The target is a transcription factor zinc-finger domain-containing protein from Pseudomonas, possibly one domain of it: MLMTLDCPRCQQGHIRPMRIISTQELIWVCEECEASWVSQNAISKNSFEDYGTVMESKGLKPLWSELEPQ

The starting binder is an antibody Fv, numbered sequentially along each chain: VH: QVQLVESGGNVVQPGRSLRLSCTASGFNFSAFHMHWVRQAPDKGLEWVAIIYSGGSQKFYADSVKGRFTISRDNSKDTLYLQMNSLRAEDTAVYYCAKLPSRGSIYYGNHVWGQGTTVTVSS VL: DIQMTQSPSTLSASVGDRVTITCRASQSIKEFLAWYQQKPGKAPKLLIYKASNLQSGVPSRFSGSGSGTEFTLTISGLQPDDFATYYCQQRADIYTFGQGTKVEIK

Structure prediction before any mutation:
């Protein structure tokens, strides 16, 4: 059972703790707006990165099929 | 009340250009990726383009690459589609939409506009 | 691009019938498939997401099944409100819709 974290950026989605399959890195991503953070403690309204941008900087497709739930 | 309203559809000759607009209200537009989806007369739906919430990342269907440009102005809560070198096969109703994340197992909210009609004929 | 093929293209049915619409993907899309309903002059409405999950507010007579490359939308006990066109949509890689299935009154 996943714990629900409300997204502080969009105030609509839940933040999902995920693992990037190819790199094994952890990432926290909002299901609605795709704001992302490197850790749960980093989650804030003002210091997020866009999930798609993060993945492209790693040479990866900006798709959720690249993620697995943590 | 959540709403998307498209405008700018018109009748034009092949080779001409049009710019579509979509005004959002009732939600935090700047936080979300936005899409264009079109539907030719008596045909199915065709996804056209996505622009990310930050406005820098854009992806297009092969059928429109190099001719169409998606853009947004987050200060005006407005999405745009610049359509150049229009062809008869671009004739369609164009919808702007907020769609769920790509490849996600999680449900996201869907919002669709009413559509604006583009007719390309000689 | 991932191609989505629906069958049948058109289906004639009566109120009360059980109808089945299929959608086939050109490669595995796992469960990343949605079903939409569209009535003339209206925007599409989401019915089913993640192949089998019913969207809030959608009648329970709608159900979806499948995974991988083959998917089914079933309407049990067709109602007058259900005469419409139905689309599947993959969202495993970008978005692609099937060509649609029109459900008409017999």
């Amino acid at each position: 059972m996943l714990m629900t974290l409300d997204c502080p950026r969009c105030q609509q989605g839940h933040i999902r703790p995920m693992r990037i399959i190819s790199t094994q890195e952890l990432i926290w991503v909002c299901e609605e707006c795709e704001a992302s953070w490197v850790s749960q403690n980093a989650i804030s309204k003002n210091s997020f990165e866009d999930y798609g941008t993060v993945m492209e900087s790693k040479g990866l497709k900006p798709l959720w099929s690249e993620l697995e739930p943590q | 009340q959540v709403q998307l309203v498209e405008s700018g559809g018109n009748v034009v000759q092949p080779g001409r250009s049009l710019r579509l607009s979509c005004t959002a209200s009732g939600f935090n537009f700047s936080a979300f990726h936005m899409h264009w989806v079109r539907q030719a007369p008596d045909k199915g739906l065709e996804w056209v383009a996505i622009i990310y919430s930050g406005g820098s990342q854009k992806f297009y269907a092969d059928s429109v690459k190099g001719r169409f440009t998606i853009s947004r102005d987050n200060s005006k809560d407005t999405l745009y589609l610049q359509m150049n070198s229009l062809r008869a096969e671009d004739t369609a109703v164009y919808y702007c939409a907020k769609l769920p994340s790509r490849g996600s197992i999680y449900y996201g909210n869907h919002v669709w506009g009413q559509g604006t009609t583009v007719t390309v004929s000689s | 691009d991932i191609q989505m093929t629906q069958s049948p293209s058109t289906l004639s049915a009566s109120v009360g019938d059980r109808v089945t619409i299929t959608c086939r993907a050109s490669q595995s899309i796992k469960e990343f498939l949605a079903w939409y309903q569209q009535k003339p002059g209206k925007a599409p409405k989401l019915l089913i997401y993640k192949a089998s999950n019913l969207q809030s507010g959608v009648p329970s007579r709608f159900s979806g099944s499948g995974s991988g490359t083959e998917f089914t939308l079933t309407i049990s006990g067709l109602q007058p409100d259900d005469f419409a066109t139905y689309y599947c949509q993959q969202r495993a890689d970008i978005y692609t819709f099937g060509q649609g299935t029109k459900v008409e009154i017999k």

The site is mostly loops, with some strand and helix. VH CDR-H1 lies against target R9, C10 and Q12, while CDR-H2 reaches target D50 to E56. CDR-H3 spans the acidic target residues E31, E32 and E34 and a more hydrophobic surface around target M18, L63 and W64, whose edge VL also touches. All structures and outcomes here are computed predictions, not measurements.

## Mutant 1: VH 103

With G to S at VH position 103, the modelled interface deteriorates. The glycine, in CDR-H3, only grazes target W64 and S65, and the mutant has no reliable pose. The loop may need a backbone shape that glycine adopts most easily. The starting design remains the reference.

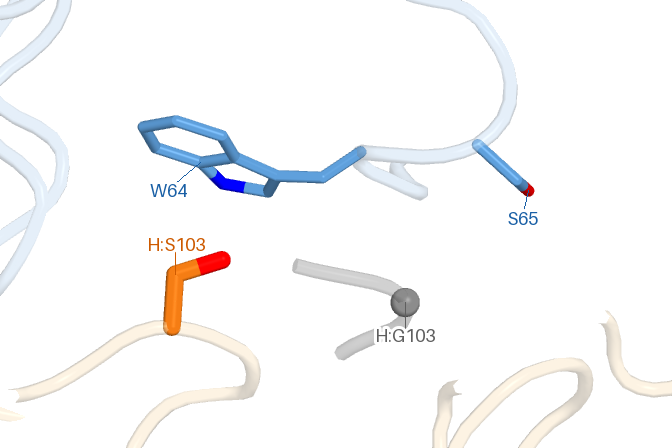
G to S at VH position 103, overlaid on the reference pose near target W64 and S65, with the old side chain gray, the new orange and target residues blue. The close-ups each come from a single predicted structure, whose polar contacts are dashed; the discussion ignores those that don't recur across predictions.

## Mutant 2: VH 101 and 106

Combining S to D at VH position 101 with Y to F at VH position 106 makes the modelled interface deteriorate. In the reference, VH S101 hydrogen-bonds to target E34 and the E31 backbone, while VH Y106 rests against target L2, R16, M18, E31 and W64. The mutant cannot be placed confidently. Aspartate among glutamates is plausibly repelled, but the lost tyrosine hydroxyl could also matter. Neither mutation is kept.

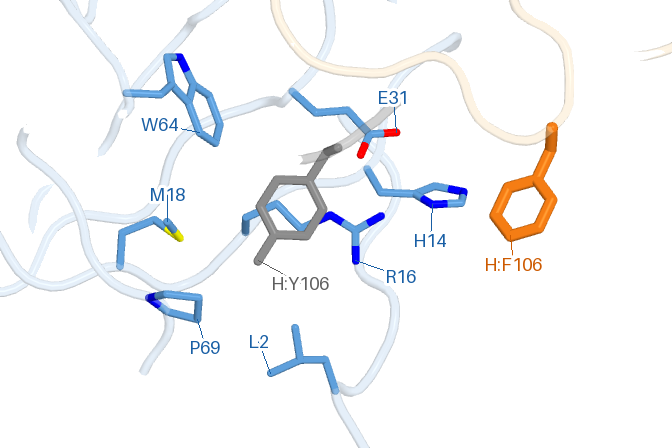
Y to F at VH position 106, overlaid on the reference pose with target L2, H14, R16, M18, E31, W64 and P69.

## Mutant 3: VH 57 and VL 94

The mutations are Q to R at VH position 57 and I to T at VL position 94, and the modelled interface deteriorates. VH Q57 hydrogen-bonds to the helical target residues T53 and E56; VL I94 just brushes target L63. Arginine might be expected to pair with the glutamate, but no dependable pose emerges to show this or to separate the mutations. Both are dropped.

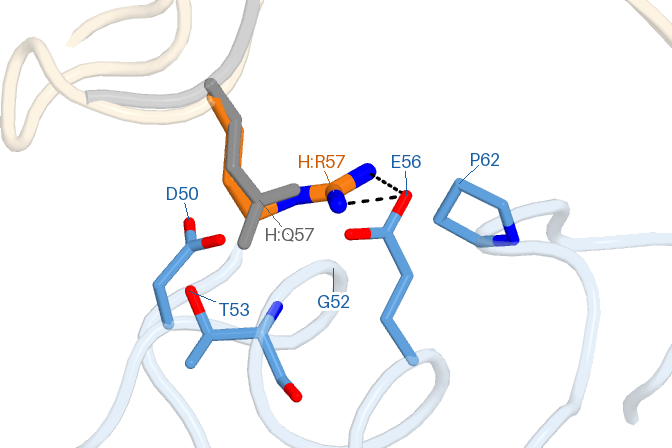
Q to R at VH position 57, with target D50, G52, T53, E56 and P62.

## Mutant 4: VH 103

The modelled interface deteriorates with G to Q at VH position 103. Where glycine skims target W64 and S65, glutamine leaves the pose uncertain. Since small and long side chains both fare badly, I suspect glycine's flexibility matters. The reference stands.

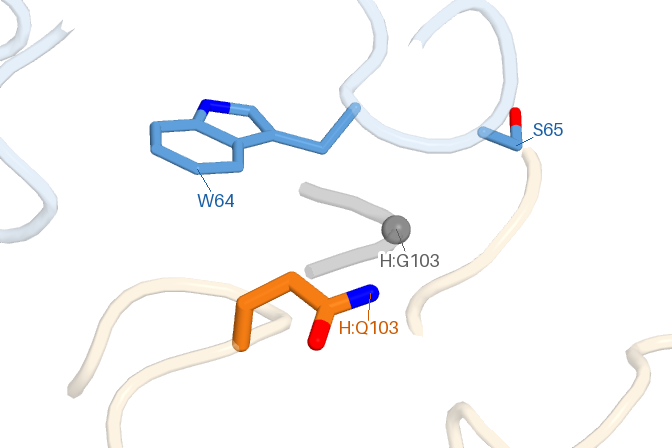
G to Q at VH position 103, overlaid on the reference pose beside target W64 and S65.

## Mutant 5: VH 54, 57 and 105

VH takes G to T at position 54, Q to Y at position 57 and I to Y at position 105, and the modelled interface improves. VH T54 packs against target D50, where glycine made no steady contact. VH Y57 gives up the hydrogen bonds to target T53 and E56. VH Y105 trades isoleucine's contact with target P69 for a hydrogen bond from its own backbone to target E31.

Elsewhere, VH S30 and S56 gain hydrogen bonds to target R9 and D50, respectively, while VH S101 loses its bond to target E34. A better-seated CDR-H2 may contribute, though no mutation can be credited alone. This becomes the reference.

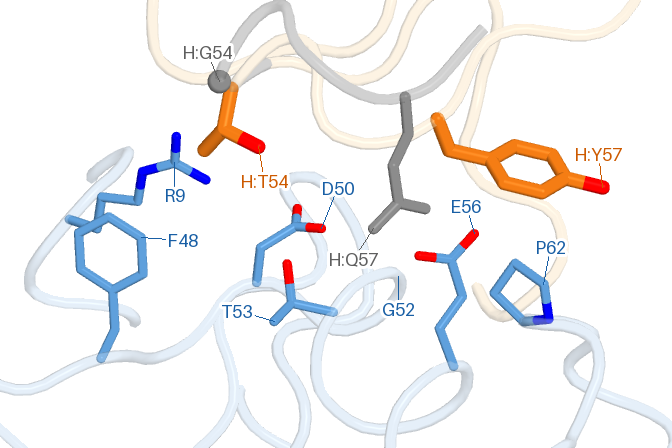
Q to Y at VH position 57 and G to T at VH position 54, with target R9, F48, D50, G52, T53, E56 and P62.

## Mutant 6: VH 52 and 108

With Y to D at VH position 52 and G to E at VH position 108, the modelled interface deteriorates sharply. VH Y52 lies against target G52 and P62 and hydrogen-bonds to the latter's backbone; VH G108 lightly touches target E32. The mutant's pose is unresolved. Losing the ring and bringing carboxylates to an acidic surface are both plausible causes. The pair is discarded.

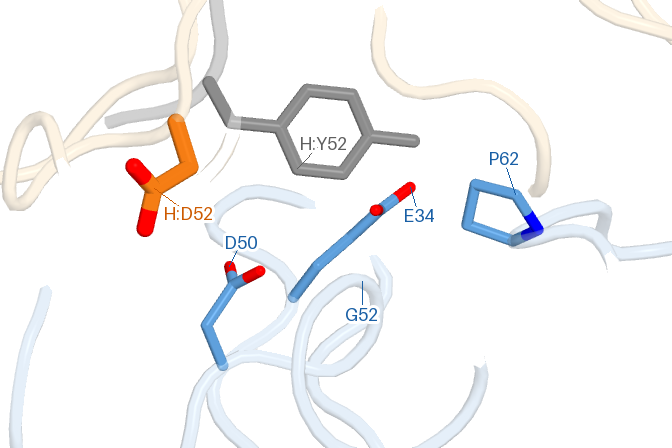
Y to D at VH position 52, with target E34, D50, G52 and P62.

## Mutant 7: VH 32

F to Y at VH position 32 makes the modelled interface deteriorate. The phenylalanine nestles against target C10, Q12, E32 and C33. Tyrosine keeps all but Q12 and finds no hydrogen bond to the target, so its hydroxyl may be a burden here. VH Y105 picks up target R16, but the reference is unchanged.

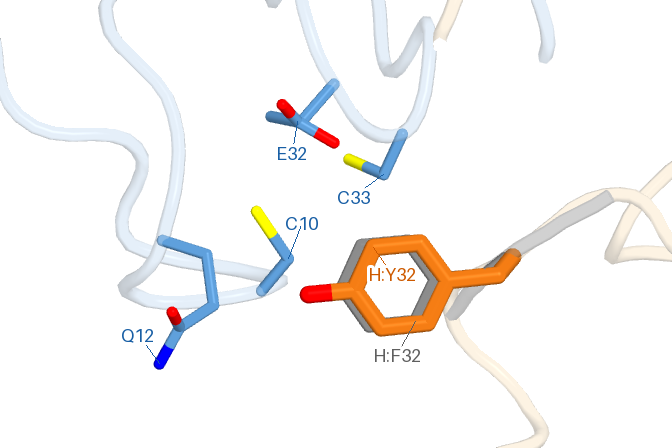
F to Y at VH position 32, with target C10, Q12, E32 and C33.

## Mutant 8: VH 53

After S to T at VH position 53, the modelled interface deteriorates. Threonine keeps serine's hydrogen bond to target R9 and adds packing there, and VH Y52 gains a bond to target E34. However, VH F32 loses target C10 and C33, suggesting that the extra methyl unsettles CDR-H1. Serine stays.

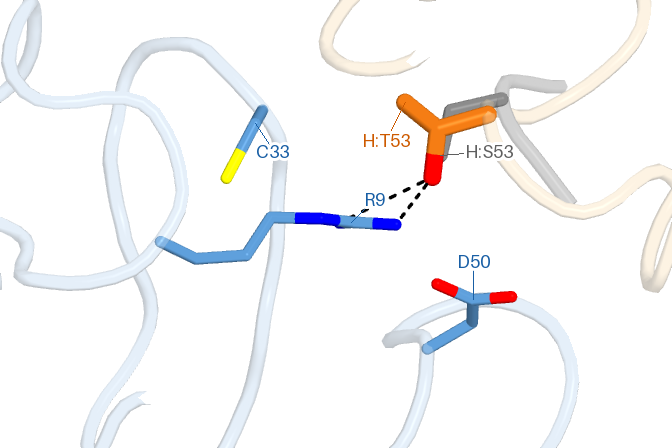
S to T at VH position 53, with target R9, C33 and D50.

## Mutant 9: VH 31

With A to V at VH position 31, the modelled interface improves. Alanine's backbone hydrogen bond to target R9 and its contact with target C10 both survive, and valine also packs against R9. The larger nonpolar group probably fits this loop more snugly, although VH F32 loses target E32. This is the new reference.

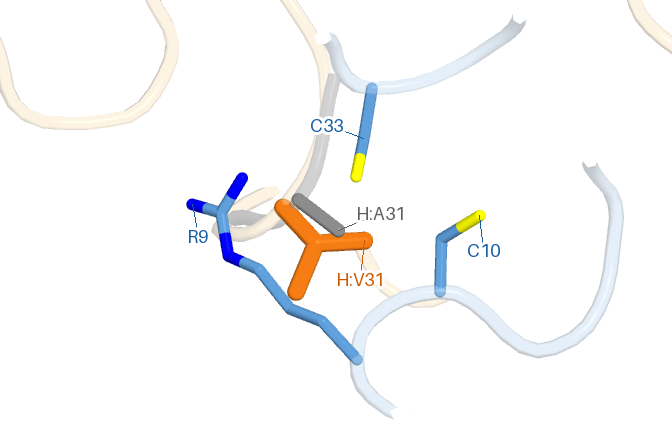
A to V at VH position 31, with target R9, C10 and C33.

## Mutant 10: VH 54, 103 and 105

VH receives T to G at position 54, G to D at position 103 and Y to I at position 105; the modelled interface deteriorates markedly. Threonine's packing against target F48 and D50 dwindles to a glancing touch on D50. Tyrosine, by now against target H14, gives way to an isoleucine with no steady partner. Aspartate reaches target W64, where glycine grazed target E31.

Hydrogen bonds from VH V31 to target R9 and from VH S56 to target D50 also disappear. The result fits a role for the threonine and tyrosine, but replacing VH G103 already hurts alone. None of these mutations is retained.

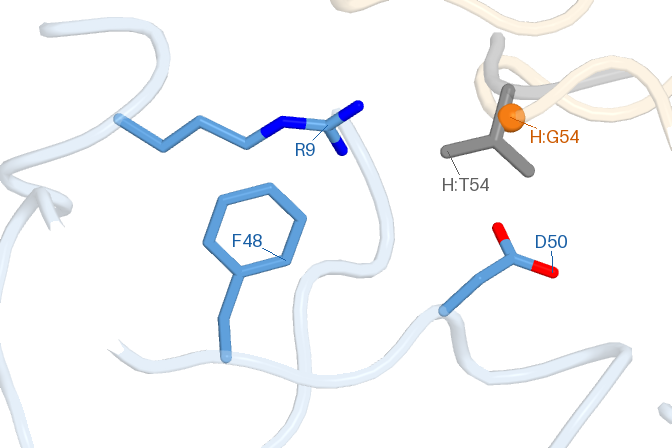
T to G at VH position 54, with target R9, F48 and D50.

## Mutant 11: VH 57 and 102

The modelled interface improves with Y to L at VH position 57 and R to M at VH position 102. Leucine covers target G52, E56 and P62 just as tyrosine does. Methionine gives up arginine's hydrogen bond to the target P62 backbone, keeps target W64 and adds target L63, a sensible match for these hydrophobic residues. VH F32 regains target E32, while VH Y52 and T54 lose some packing. The contributions cannot be separated, and both mutations enter the reference.

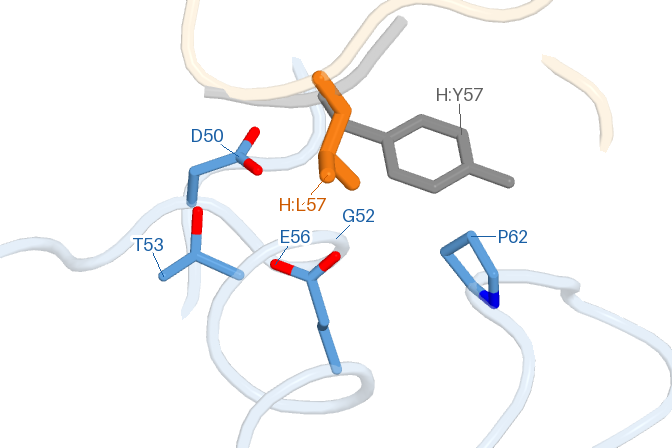
Y to L at VH position 57, with target D50, G52, T53, E56 and P62.

## Mutant 12: VH 28

On changing N to T at VH position 28, the modelled interface improves. Asparagine scarcely meets target R9 and threonine has no steady target contact, so local contacts do not explain it. Farther away, VH S101 gains packing against target E34 and W64, VH M102 swaps packing on W64 for a backbone-to-backbone hydrogen bond, and VH L57 loses target P62. The effect may be indirect. The mutant becomes the reference.

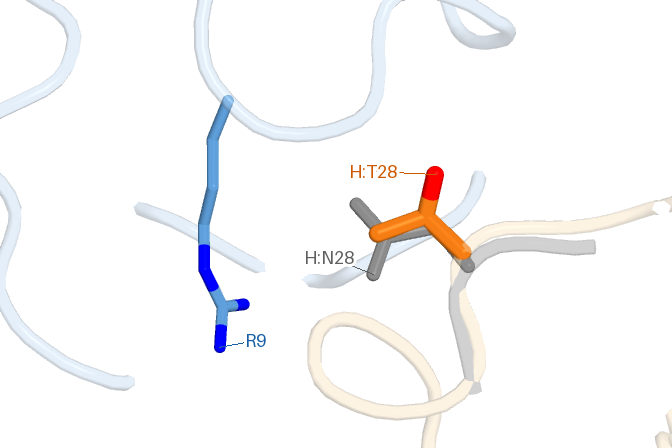
N to T at VH position 28, near target R9.

## Mutant 13: VH 101

With S to F at VH position 101, the modelled interface deteriorates substantially. The ring touches target E31, E34 and W64 but cannot supply serine's hydrogen bond to E34. VH Y105 also loses a bond to the target L67 backbone, and VH Y106 leaves target M18. Together with the aspartate mutant, this suggests a spot for a small, neutral donor. Serine is retained.

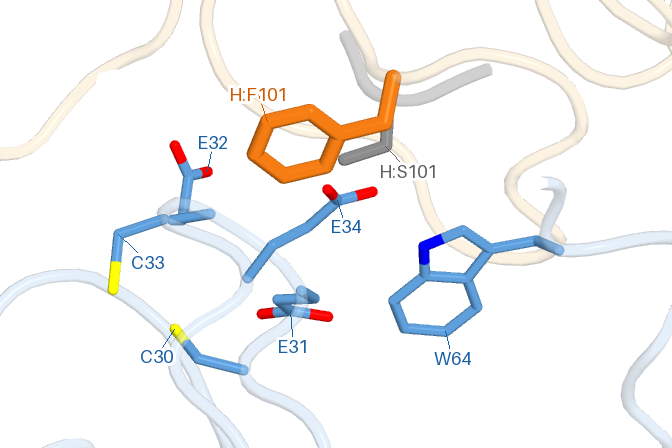
S to F at VH position 101, with target C30, E31, E32, C33, E34 and W64.

## Mutant 14: VH 102, 106 and 109

VH takes M to R at position 102, Y to K at position 106 and N to T at position 109, and the modelled interface deteriorates steeply. The pose shifts. Arginine leaves methionine's partners, target L63 and W64, for a hydrogen bond to target H14 and a salt bridge with target E31. Lysine pairs with target D6, abandoning tyrosine's packing against target R16, M18, E31 and W64. Threonine loses asparagine's hold on target E32. The new salt bridges apparently cannot replace the lost packing, and the reference stays.

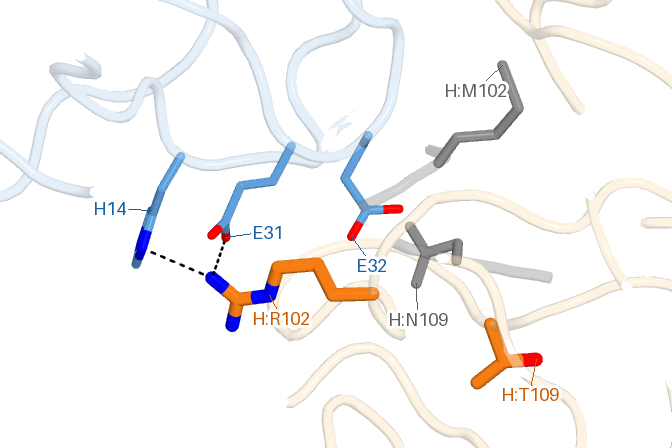
M to R at VH position 102 and N to T at VH position 109, with the reference overlaid on the new pose near target H14, E31 and E32.

## Mutant 15: VL 32 and 92

Pairing F to W at VL position 32 with A to V at VL position 92, the modelled interface deteriorates. Either ring rests on target S65, and both alanine and valine only skim target L63 and S65. Meanwhile VH Y106 loses target M18, and VH N109 its packing against target E32. The added bulk may nudge CDR-H3. Neither mutation is kept.

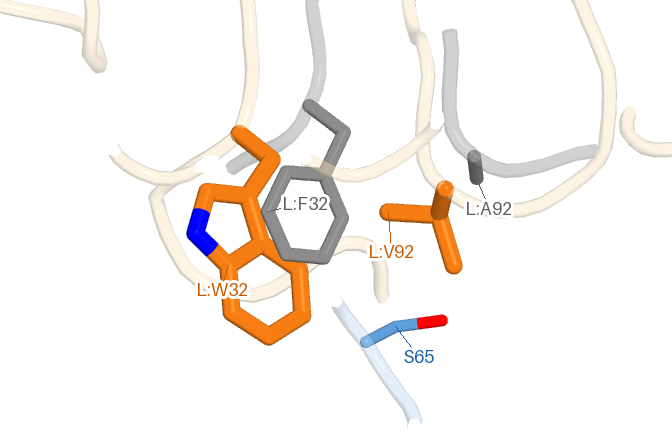
A to V at VL position 92 and F to W at VL position 32, beside target S65.

## The final design

The best design is mutant 12, whose modelled interface is confidently placed and greatly improved over the start: VH: QVQLVESGGNVVQPGRSLRLSCTASGFTFSVFHMHWVRQAPDKGLEWVAIIYSTGSLKFYADSVKGRFTISRDNSKDTLYLQMNSLRAEDTAVYYCAKLPSMGSYYYGNHVWGQGTTVTVSS VL: DIQMTQSPSTLSASVGDRVTITCRASQSIKEFLAWYQQKPGKAPKLLIYKASNLQSGVPSRFSGSGSGTEFTLTISGLQPDDFATYYCQQRADIYTFGQGTKVEIK

It carries VH T28, V31, T54, L57, M102 and Y105, with VL unchanged.

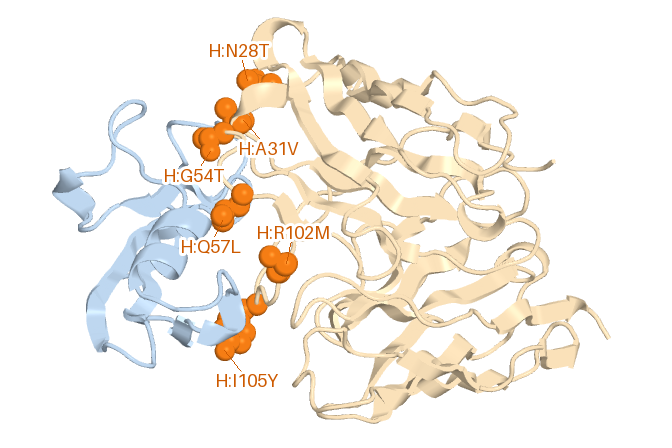
The final complex, with the target pale blue, the binder pale orange and side chains that differ from the start as orange spheres.

The predictions favor nonpolar VH V31 and F32 against the target loop around R9 and C10, with small VH S53 bonding to R9. At the target's glutamates, they favor polar partners: VH H33 and S101 for E34, and VH K98 and N109 for E32.

Around target M18, L63, W64 and P69, the preferred arrangement is hydrophobic VH M102 and aromatic VH Y105 and Y106, with flexible VH G103 bonding backbone to backbone with target S65. Near target D50 to E56, it is aromatic VH Y52, hydroxyl-bearing VH T54 and S56, and aliphatic VH L57. Several of these are tested only in combination or never varied. VH T28 helps on its own, without an evident contact.

The predictions argue against replacing VH G103, enlarging VH F32, S53 or S101 and, less separably, against adding acids near the target's glutamates, enlarging VL F32 and A92, or trading CDR-H3 packing for salt bridges.